The target is a DUF1161 domain-containing protein from Pseudomonas: MIVAGNALAAPKACEDLKAEIEAKIQAQGVTSYTLEIISAEEAKSQDPAMIVGSCNFGRMKIIYQKNDR

The starting binder was an antibody Fv, with each chain numbered sequentially here: VH: QVQLVQSGAEVKKPGSSVKVSCKASGGIFDIPAISWVRQAPGQGLEWMGGINFIIQTANYAQKFQGRVTITADESTSTAYMELSSLRSEDTAVYYCARLYGIKSEKGMIWGQGTMVTVSS VL: DIQMTQSPSTLSASVGDRVTITCRASRDILNFLAWYQQKPGKAPKLLIYLASSLLSGVPSRFSGSGSGTEFTLTISSLQPDDFATYYCQQFEYGDQLTFGGGTKVEIK

Computed backbone of the complex, before any changes:
Amino acid sequence: MIVAGNALAAPKACEDLKAEIEAKIQAQGVTSYTLEIISAEEAKSQDPAMIVGSCNFGRMKIIYQKNDR
Amino acid sequence: QVQLVQSGAEVKKPGSSVKVSCKASGGIFDIPAISWVRQAPGQGLEWMGGINFIIQTANYAQKFQGRVTITADESTSTAYMELSSLRSEDTAVYYCARLYGIKSEKGMIWGQGTMVTVSS
Amino acid sequence: DIQMTQSPSTLSASVGDRVTITCRASRDILNFLAWYQQKPGKAPKLLIYLASSLLSGVPSRFSGSGSGTEFTLTISSLQPDDFATYYCQQFEYGDQLTFGGGTKVEIK
């Protein structure tokens, strides 16, 4: 986890993994955020520390952003 | 300046446990993750595991599964790594590391390291 | 687990030399690879992330390339400050991270 955040990885569908991650975030009372499923290629432009999930054999990543609104 | 300060060196007997602390300035909640890496004398780097505070999930390297526990205390901005059933092969320097921000000048922050010696 | 194999284990070089270090992954890790420098008695220092992106403050003589399973770190003109051990590290899956065995760059 030195370059990237410690992420969840699963063989299940990316939407199922995203739902699991969202439940963990909401359980902590976090109210303003986004979670986005993006390709690993798109993730190249993102801060690796914001990768909270990996699915589809690493081809898709789930990116967390804290919204300030 | 952002720092990670680890607890002091430890000498342990085989079969015991060690718990190393890693205190962050600026609060652990501002950090998405902390990793633990060890290095035996004259050897390479070995990732042990880490904790992600966004999802409150710890992951452990397969080699250490069942022997390592990584936790955090919000009130003190401190992460902990506990390694049980110690053996002489666990003699190493243990580091905590925090990704401050890949696009910031700080980059990555490492603790100073904690020497753990396991001997009879 | 994804195994990372570095070569060579040890490299002897002179100041001014071009140095190339290779890292191979046991399976496709796209570009999710980092390079670290470590000097004796000190914590490692991140040099390159995502295979080719230099961190701020890292000298431009350092470069990284590759994707998939084959990666290289190149020092275009070796300086005295560059004698150190270098590690690659994969983070493609995010839940299991693996370092290579390291490459020690020594004075010839």

At the start, heavy-chain CDR-H2 lay against target Ile21, Lys24, Ile25 and Gln28 on a helix and Val52 on a strand, while CDR-H3 reached target Pro48 and Ala49. The light-chain loops met target Ala40, Lys44, Phe57, Gly58 and Lys61, and both chains touched the target's N-terminal segment.

All structures were predicted, and every binding outcome was computed from their interfaces rather than measured. Each variant was built on the best design so far, and its changes were kept only if it improved on that design.

## Variant 1

Heavy-chain glycine 101 was changed to serine and light-chain leucine 50 to valine. They had only grazed target Asp47 and Lys44, respectively. The pair was predicted to be tolerated, without gain. Both contacts stayed marginal, which may explain the indifference, although a few heavy-chain contacts disappeared elsewhere.

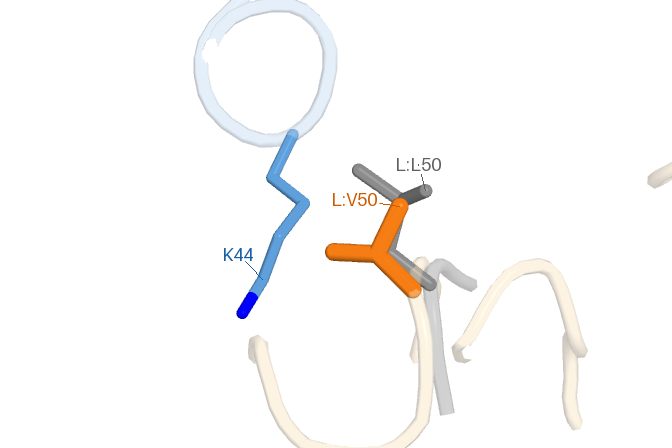
Light-chain leucine 50 (gray) to valine (orange), beside target Lys44 (blue). Each close-up shows one of several predicted models, with close polar atoms joined by dashes; only those that persist from model to model count as bonds in the text.

## Variant 2

Heavy-chain isoleucine 102 went to valine and light-chain glycine 94 to proline. Ile102 had rested on target Pro48, and Gly94 had shared a backbone hydrogen bond with target Ala7. Predicted affinity was lower. No reliable pose emerged, leaving open whether the shorter valine or the stiffer proline was responsible.

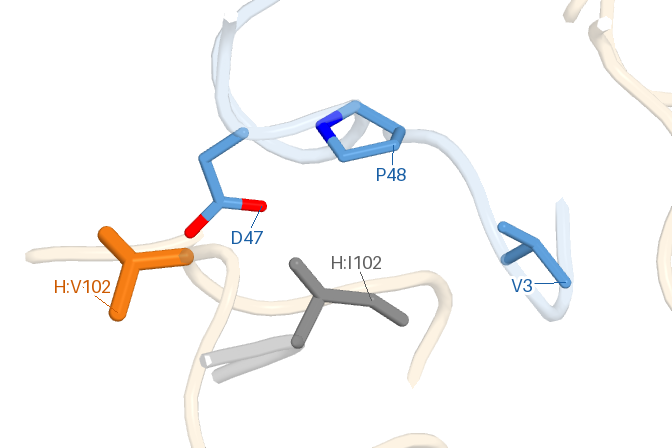
Heavy-chain isoleucine 102 to valine, overlaid on the earlier pose near target Asp47 and Pro48.

## Variant 3

Heavy-chain isoleucine 54 became glutamine and heavy-chain isoleucine 102 became leucine. Ile54 had nestled among target Ile25, Val52 and Tyr64, and Ile102 against Pro48. The changes were predicted to weaken binding. The pose was uncertain; a polar amide may suit that hydrophobic patch poorly, but losing Ile102 again could also account for the result.

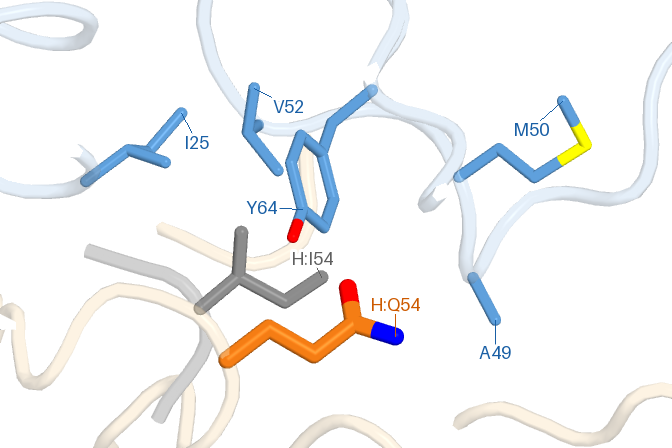
Heavy-chain isoleucine 54 to glutamine, with target Ile25, Val52 and Tyr64.

## Variant 4

Heavy-chain lysine 106 and light-chain phenylalanine 32 were both changed to tryptophan. Lys106 had lacked a stable contact, while Phe32 had touched target Ala40 and Lys61. This was predicted to strengthen binding, and both changes were kept.

In a shifted pose, heavy-chain Trp106 lay on target Pro48 and hydrogen-bonded to the Gln46 backbone, while light-chain Trp32 added target Ile51. The heavy-chain Gly101 backbone also gained a hydrogen bond to target Asp47. The broad indole rings probably covered more surface, though neither can be credited alone.

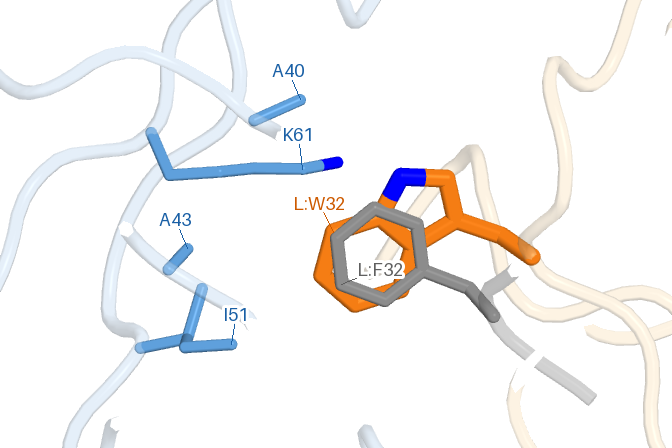
Light-chain phenylalanine 32 to tryptophan, with target Ala40, Ile51 and Lys61.

## Variant 5

Light-chain phenylalanine 91, against target Ile2, went to histidine, and light-chain leucine 97, against target Met1, to serine. Predicted affinity was about the same. His91 hydrogen-bonded to the backbone of both target residues, while Ser97 only brushed target Ala4. New polar contacts may have offset lost packing.

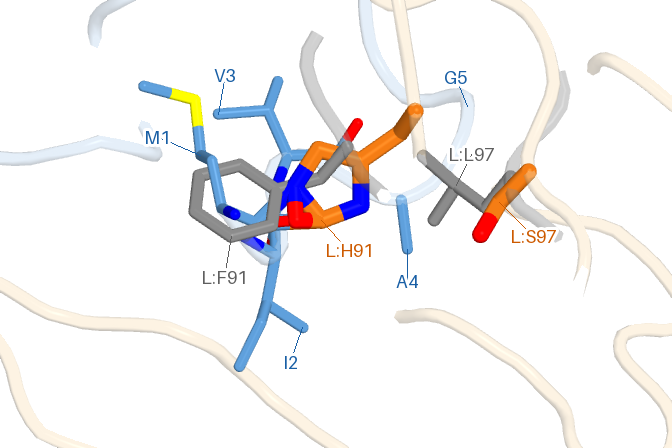
Light-chain phenylalanine 91 to histidine and leucine 97 to serine, beside target Met1 through Gly5.

## Variant 6

Heavy-chain asparagine 52 became aspartate and heavy-chain tyrosine 100 became threonine. Asn52 had skimmed target Ala49, Ile51 and Val52, and Tyr100 had skimmed Asp47 and Pro48. The variant was far less likely to bind, by the model. It could not be placed reliably. A charge beside nonpolar residues may have been costly, as may removing an aromatic ring from CDR-H3.

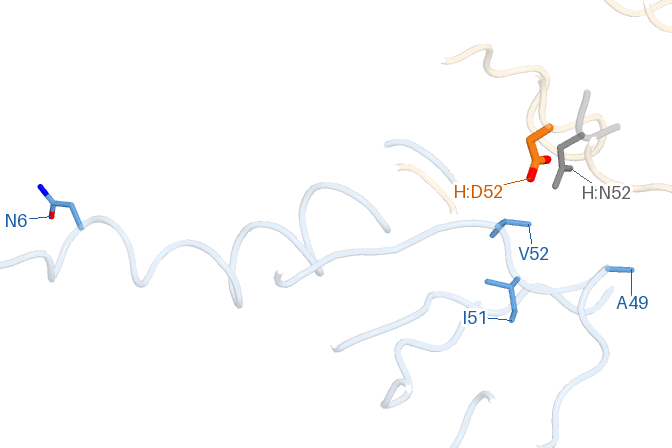
Heavy-chain asparagine 52 to aspartate, with target Ala49, Ile51 and Val52.

## Variant 7

Heavy-chain lysine 103 was changed to asparagine and heavy-chain methionine 108 to leucine. Neither had a persistent target contact in the best design so far. Predicted binding was essentially unchanged. The replacements found no lasting partners either, which probably explains why.

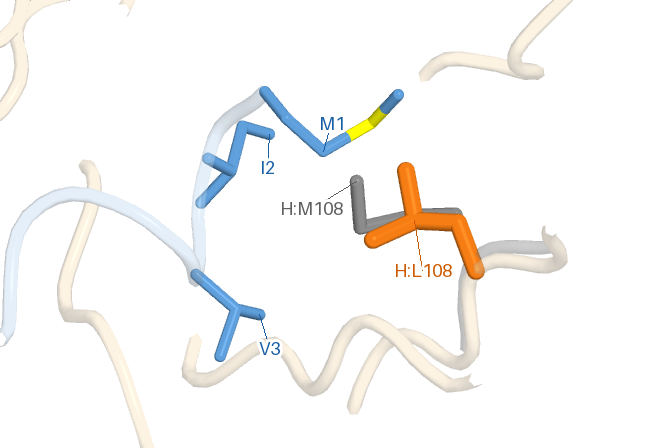
Heavy-chain methionine 108 to leucine, with target Met1, Ile2 and Val3.

## Variant 8

Heavy-chain aspartate 30, which had no regular partner, went to tyrosine, and light-chain leucine 50, now against target Lys44, to phenylalanine. The changes were predicted to be neutral. Tyr30 stayed unengaged and Phe50 still leaned on Lys44, so the rings apparently found nothing more to cover.

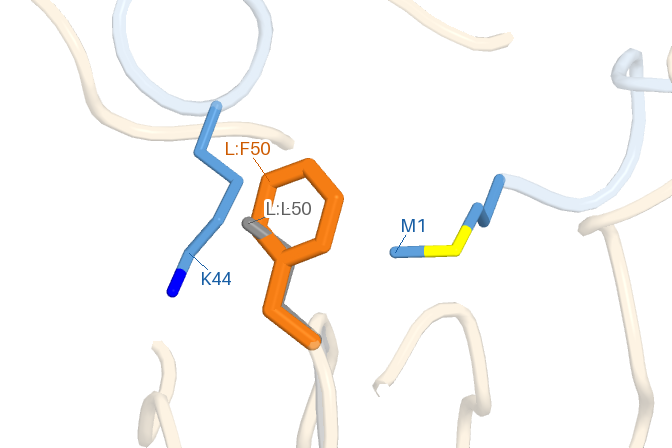
Light-chain leucine 50 to phenylalanine, with target Met1 and Lys44.

## Variant 9

Heavy-chain phenylalanine 53 became serine and light-chain glycine 94 became leucine. Phe53 had lightly touched target Gln28, and Gly94 target Gly5 and Asn6. Predicted affinity hardly moved. The pose shifted, bringing Leu94 onto target Ile51 and Gly53 but costing heavy-chain Trp106 its hydrogen bond to target Gln46. Gains and losses may have cancelled.

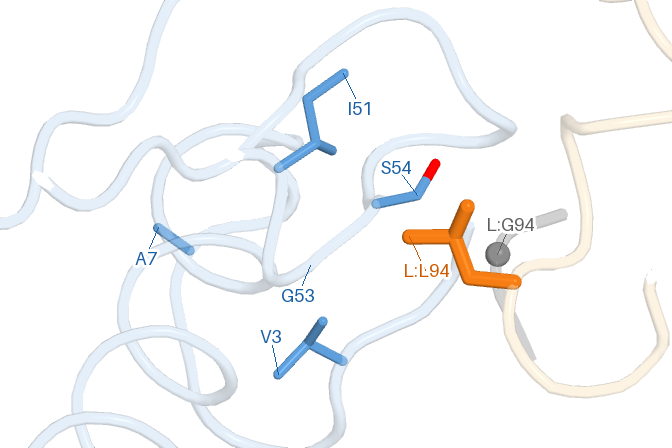
Light-chain glycine 94 to leucine, with target Ile51, Gly53 and Ser54.

## Variant 10

Heavy-chain isoleucine 55 went to glutamine and heavy-chain leucine 99 to asparagine. Ile55 had contacted target Lys24, Ile25 and Val52, and Leu99 target Ile2 and Pro48. The pair was predicted to be severely damaging. No dependable pose remained. Swapping two hydrophobic contacts for amides plausibly removed important packing, though their shares cannot be separated.

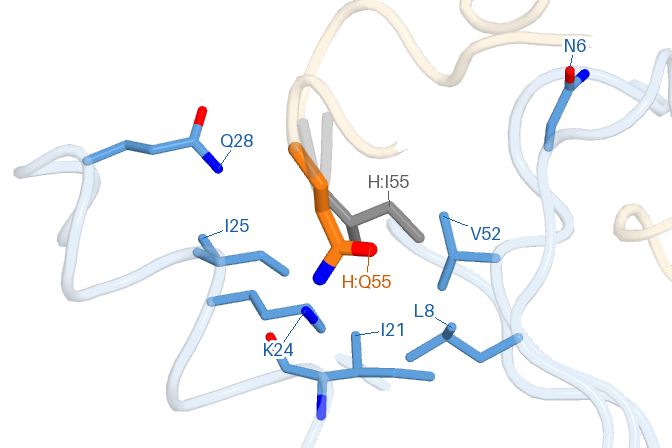
Heavy-chain isoleucine 55 to glutamine, overlaid on the earlier pose near target Lys24, Ile25 and Val52.

## Variant 11

Heavy-chain threonine 57, just reaching target Lys24, became leucine, and light-chain aspartate 28, then without a stable partner, became arginine. By the model, binding was about as likely as before. Leu57 only grazed target Asn6 and Arg28 stayed free, suggesting both positions were peripheral in this pose.

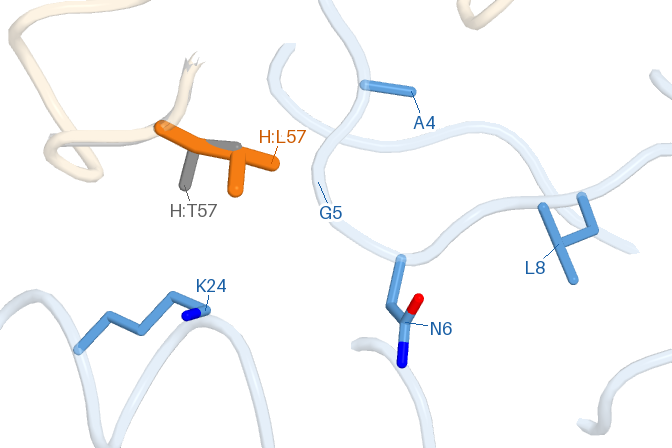
Heavy-chain threonine 57 to leucine, with target Asn6 and Lys24.

## Variant 12

Heavy-chain asparagine 52 was changed to isoleucine and light-chain glutamate 92 to leucine. Asn52 had sat loosely by target Ala49, Ile51 and Val52. Glu92 had hydrogen-bonded to the target's Gly58 backbone and, through its own backbone, to Lys61. Predicted affinity was higher, making this the best design so far.

Ile52 packed against target Ala4 and Val52, although heavy-chain Ile54 and Ile55 lost touch with Val52. Leu92 lay on target Gly58 and kept the backbone bond to Lys61. Nonpolar side chains may have been easier to bury at one or both sites.

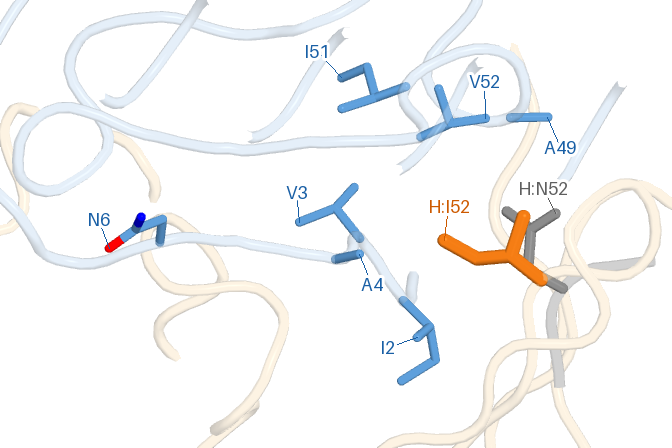
Heavy-chain asparagine 52 to isoleucine, with target Ala4, Ile51 and Val52.

## Variant 13

Heavy-chain isoleucine 52, on target Ala4 and Val52, went to valine, and light-chain leucine 97, on target Met1 and Ile2, to lysine. This was predicted to be tolerated but no better. In a shifted pose, the new valine touched target Met1 and Val52, while Lys97 held no contact. A smaller branched side chain apparently sufficed, and Leu97's packing seemed dispensable.

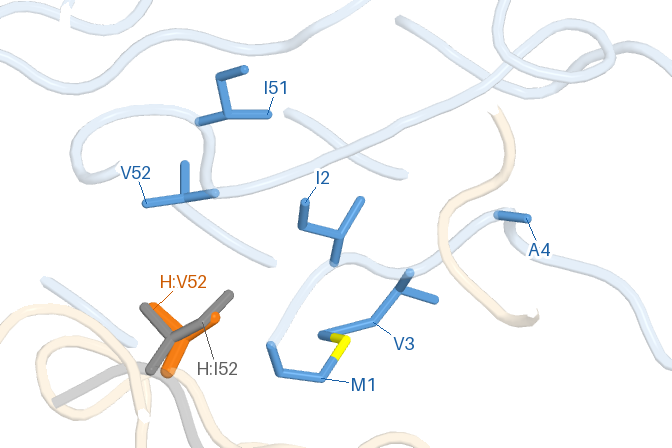
Heavy-chain isoleucine 52 to valine, with target Met1, Ala4 and Val52.

## Variant 14

Heavy-chain isoleucine 55 and light-chain leucine 97 both became threonine. Ile55 had rested on target Lys24 and Ile25, and Leu97 on target Met1 and Ile2. Predicted affinity stayed level. Thr55 preserved both helix contacts, perhaps because it branches like isoleucine, while Thr97 scarcely reached Met1.

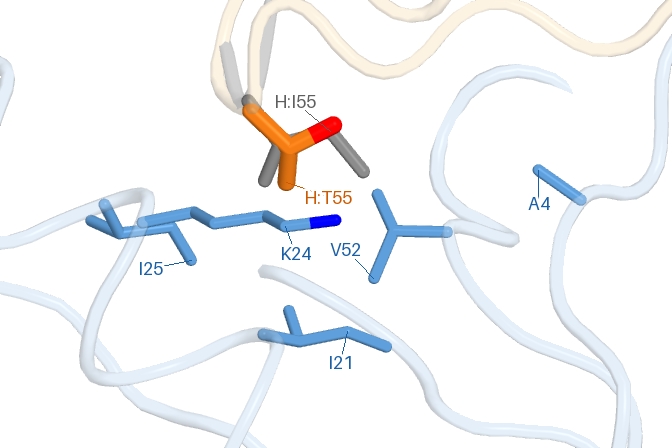
Heavy-chain isoleucine 55 to threonine, with target Lys24 and Ile25.

## Variant 15

Heavy-chain isoleucine 55, on target Lys24 and Ile25, went to lysine, and light-chain leucine 30, on target Arg59, to phenylalanine. The changes were predicted to weaken binding greatly.

The pose moved. Lys55 touched target Ile21 and Lys24 and hydrogen-bonded to the Val52 backbone, but left Ile25. Phe30 only brushed target Phe57 and Arg59, and light-chain Asp28 lost a salt bridge it had by then formed with Arg59. Like charges meeting at Lys24, the loosened hold on Arg59, or both may have been responsible.

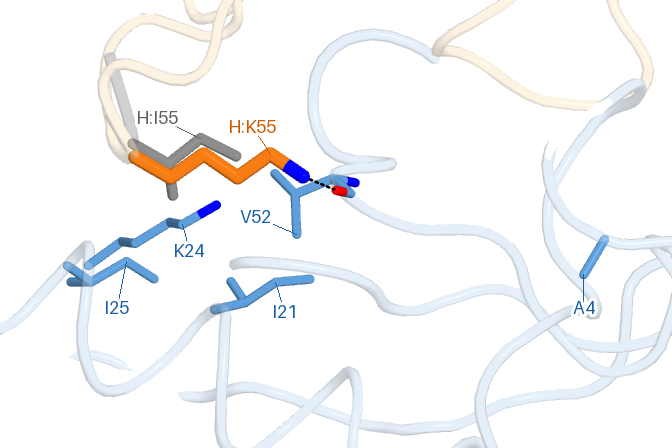
Heavy-chain isoleucine 55 to lysine, with target Ile21, Lys24, Ile25 and Val52.

## Variant 16

Light-chain asparagine 31 became aspartate and light-chain glycine 94 became proline. Asn31 had hydrogen-bonded to target Lys44, while Gly94 no longer had a steady partner. The pair was predicted to be advantageous and was carried forward.

With a shift in pose, Asp31 formed a salt bridge to Lys44, which heavy-chain Trp106 now also touched, and Pro94 met target Ser54. Charge pairing may have helped. Proline had been part of the setback in variant 2, but there the accompanying change differed and Gly94 had a backbone hydrogen bond to lose.

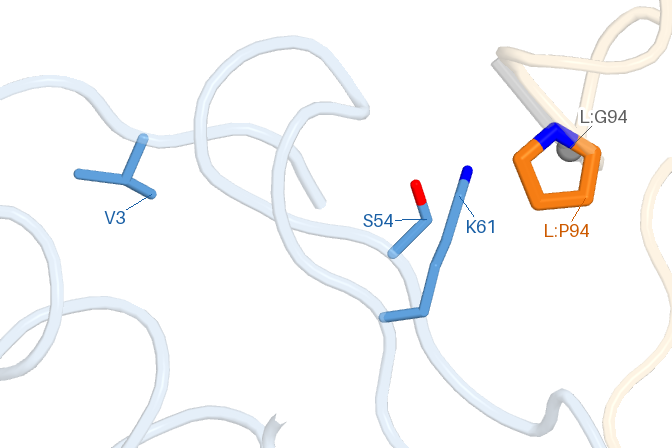
Light-chain glycine 94 to proline, with target Val3, Ser54 and Lys61.

## Variant 17

Light-chain leucine 50 went to isoleucine and light-chain leucine 92 to tyrosine. Leu50 had touched target Lys44, and Leu92 target Gly58 and Lys61. Predicted affinity was lower.

Both replacements kept those partners, and Tyr92 added hydrogen bonds to the target backbone at Phe57 and Arg59. However, light-chain Asp28 lost its salt bridge to target Arg59, and heavy-chain Thr57 and Trp106 lost a hydrogen bond to target Lys24 and packing against Lys44, respectively. These losses may have outweighed the local gains.

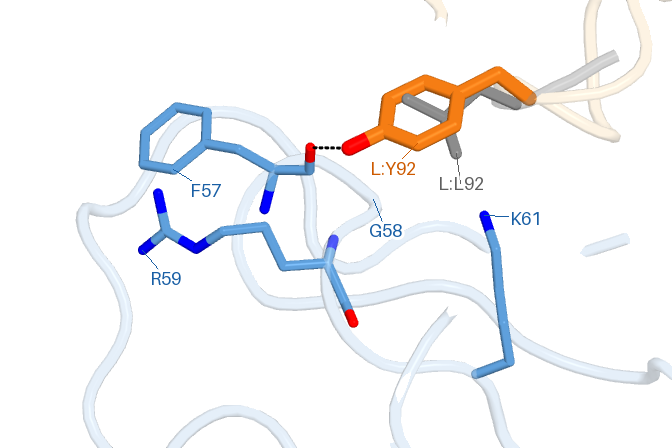
Light-chain leucine 92 to tyrosine, with target Phe57, Gly58, Arg59 and Lys61.

## What the predictions favor

Variant 16 was the overall best, with far higher predicted affinity than the start. It carried heavy-chain Ile52 and Trp106 and light-chain Asp31, Trp32, Leu92 and Pro94: VH: QVQLVQSGAEVKKPGSSVKVSCKASGGIFDIPAISWVRQAPGQGLEWMGGIIFIIQTANYAQKFQGRVTITADESTSTAYMELSSLRSEDTAVYYCARLYGIKSEWGMIWGQGTMVTVSS VL: DIQMTQSPSTLSASVGDRVTITCRASRDILDWLAWYQQKPGKAPKLLIYLASSLLSGVPSRFSGSGSGTEFTLTISSLQPDDFATYYCQQFLYPDQLTFGGGTKVEIK

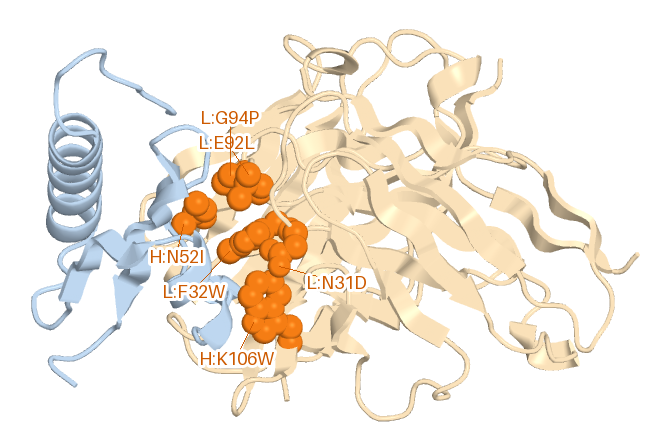
The final complex, with the target pale blue, the binder pale orange and side chains that differ from the start as orange spheres.

Because changes came in pairs, preferences at single positions remain inferences. On the heavy chain, the predictions favor compact, branched, mostly nonpolar residues at 52, 54 and 55, facing target Val52, Tyr64, Ile25 and Lys24. They also favor Leu99 and Trp106 around target Pro48.

On the light chain, they favor an acid at 31 facing target Lys44 and tryptophan at 32 spanning target Ala40, Ile51 and Lys61. Asp28 and Leu30 held target Arg59, while Leu92, Tyr93 and Pro94 covered target Gly58, Phe57 and Ser54.

The predictions argue against charges at heavy-chain 52 or 55, amides at heavy-chain 54, 55 or 99, and aromatic rings at light-chain 30 or 92, and they suggest caution in replacing heavy-chain Ile102. They give little reason to pursue the target's N-terminal segment, whose contacts kept shifting and were absent from the final interface.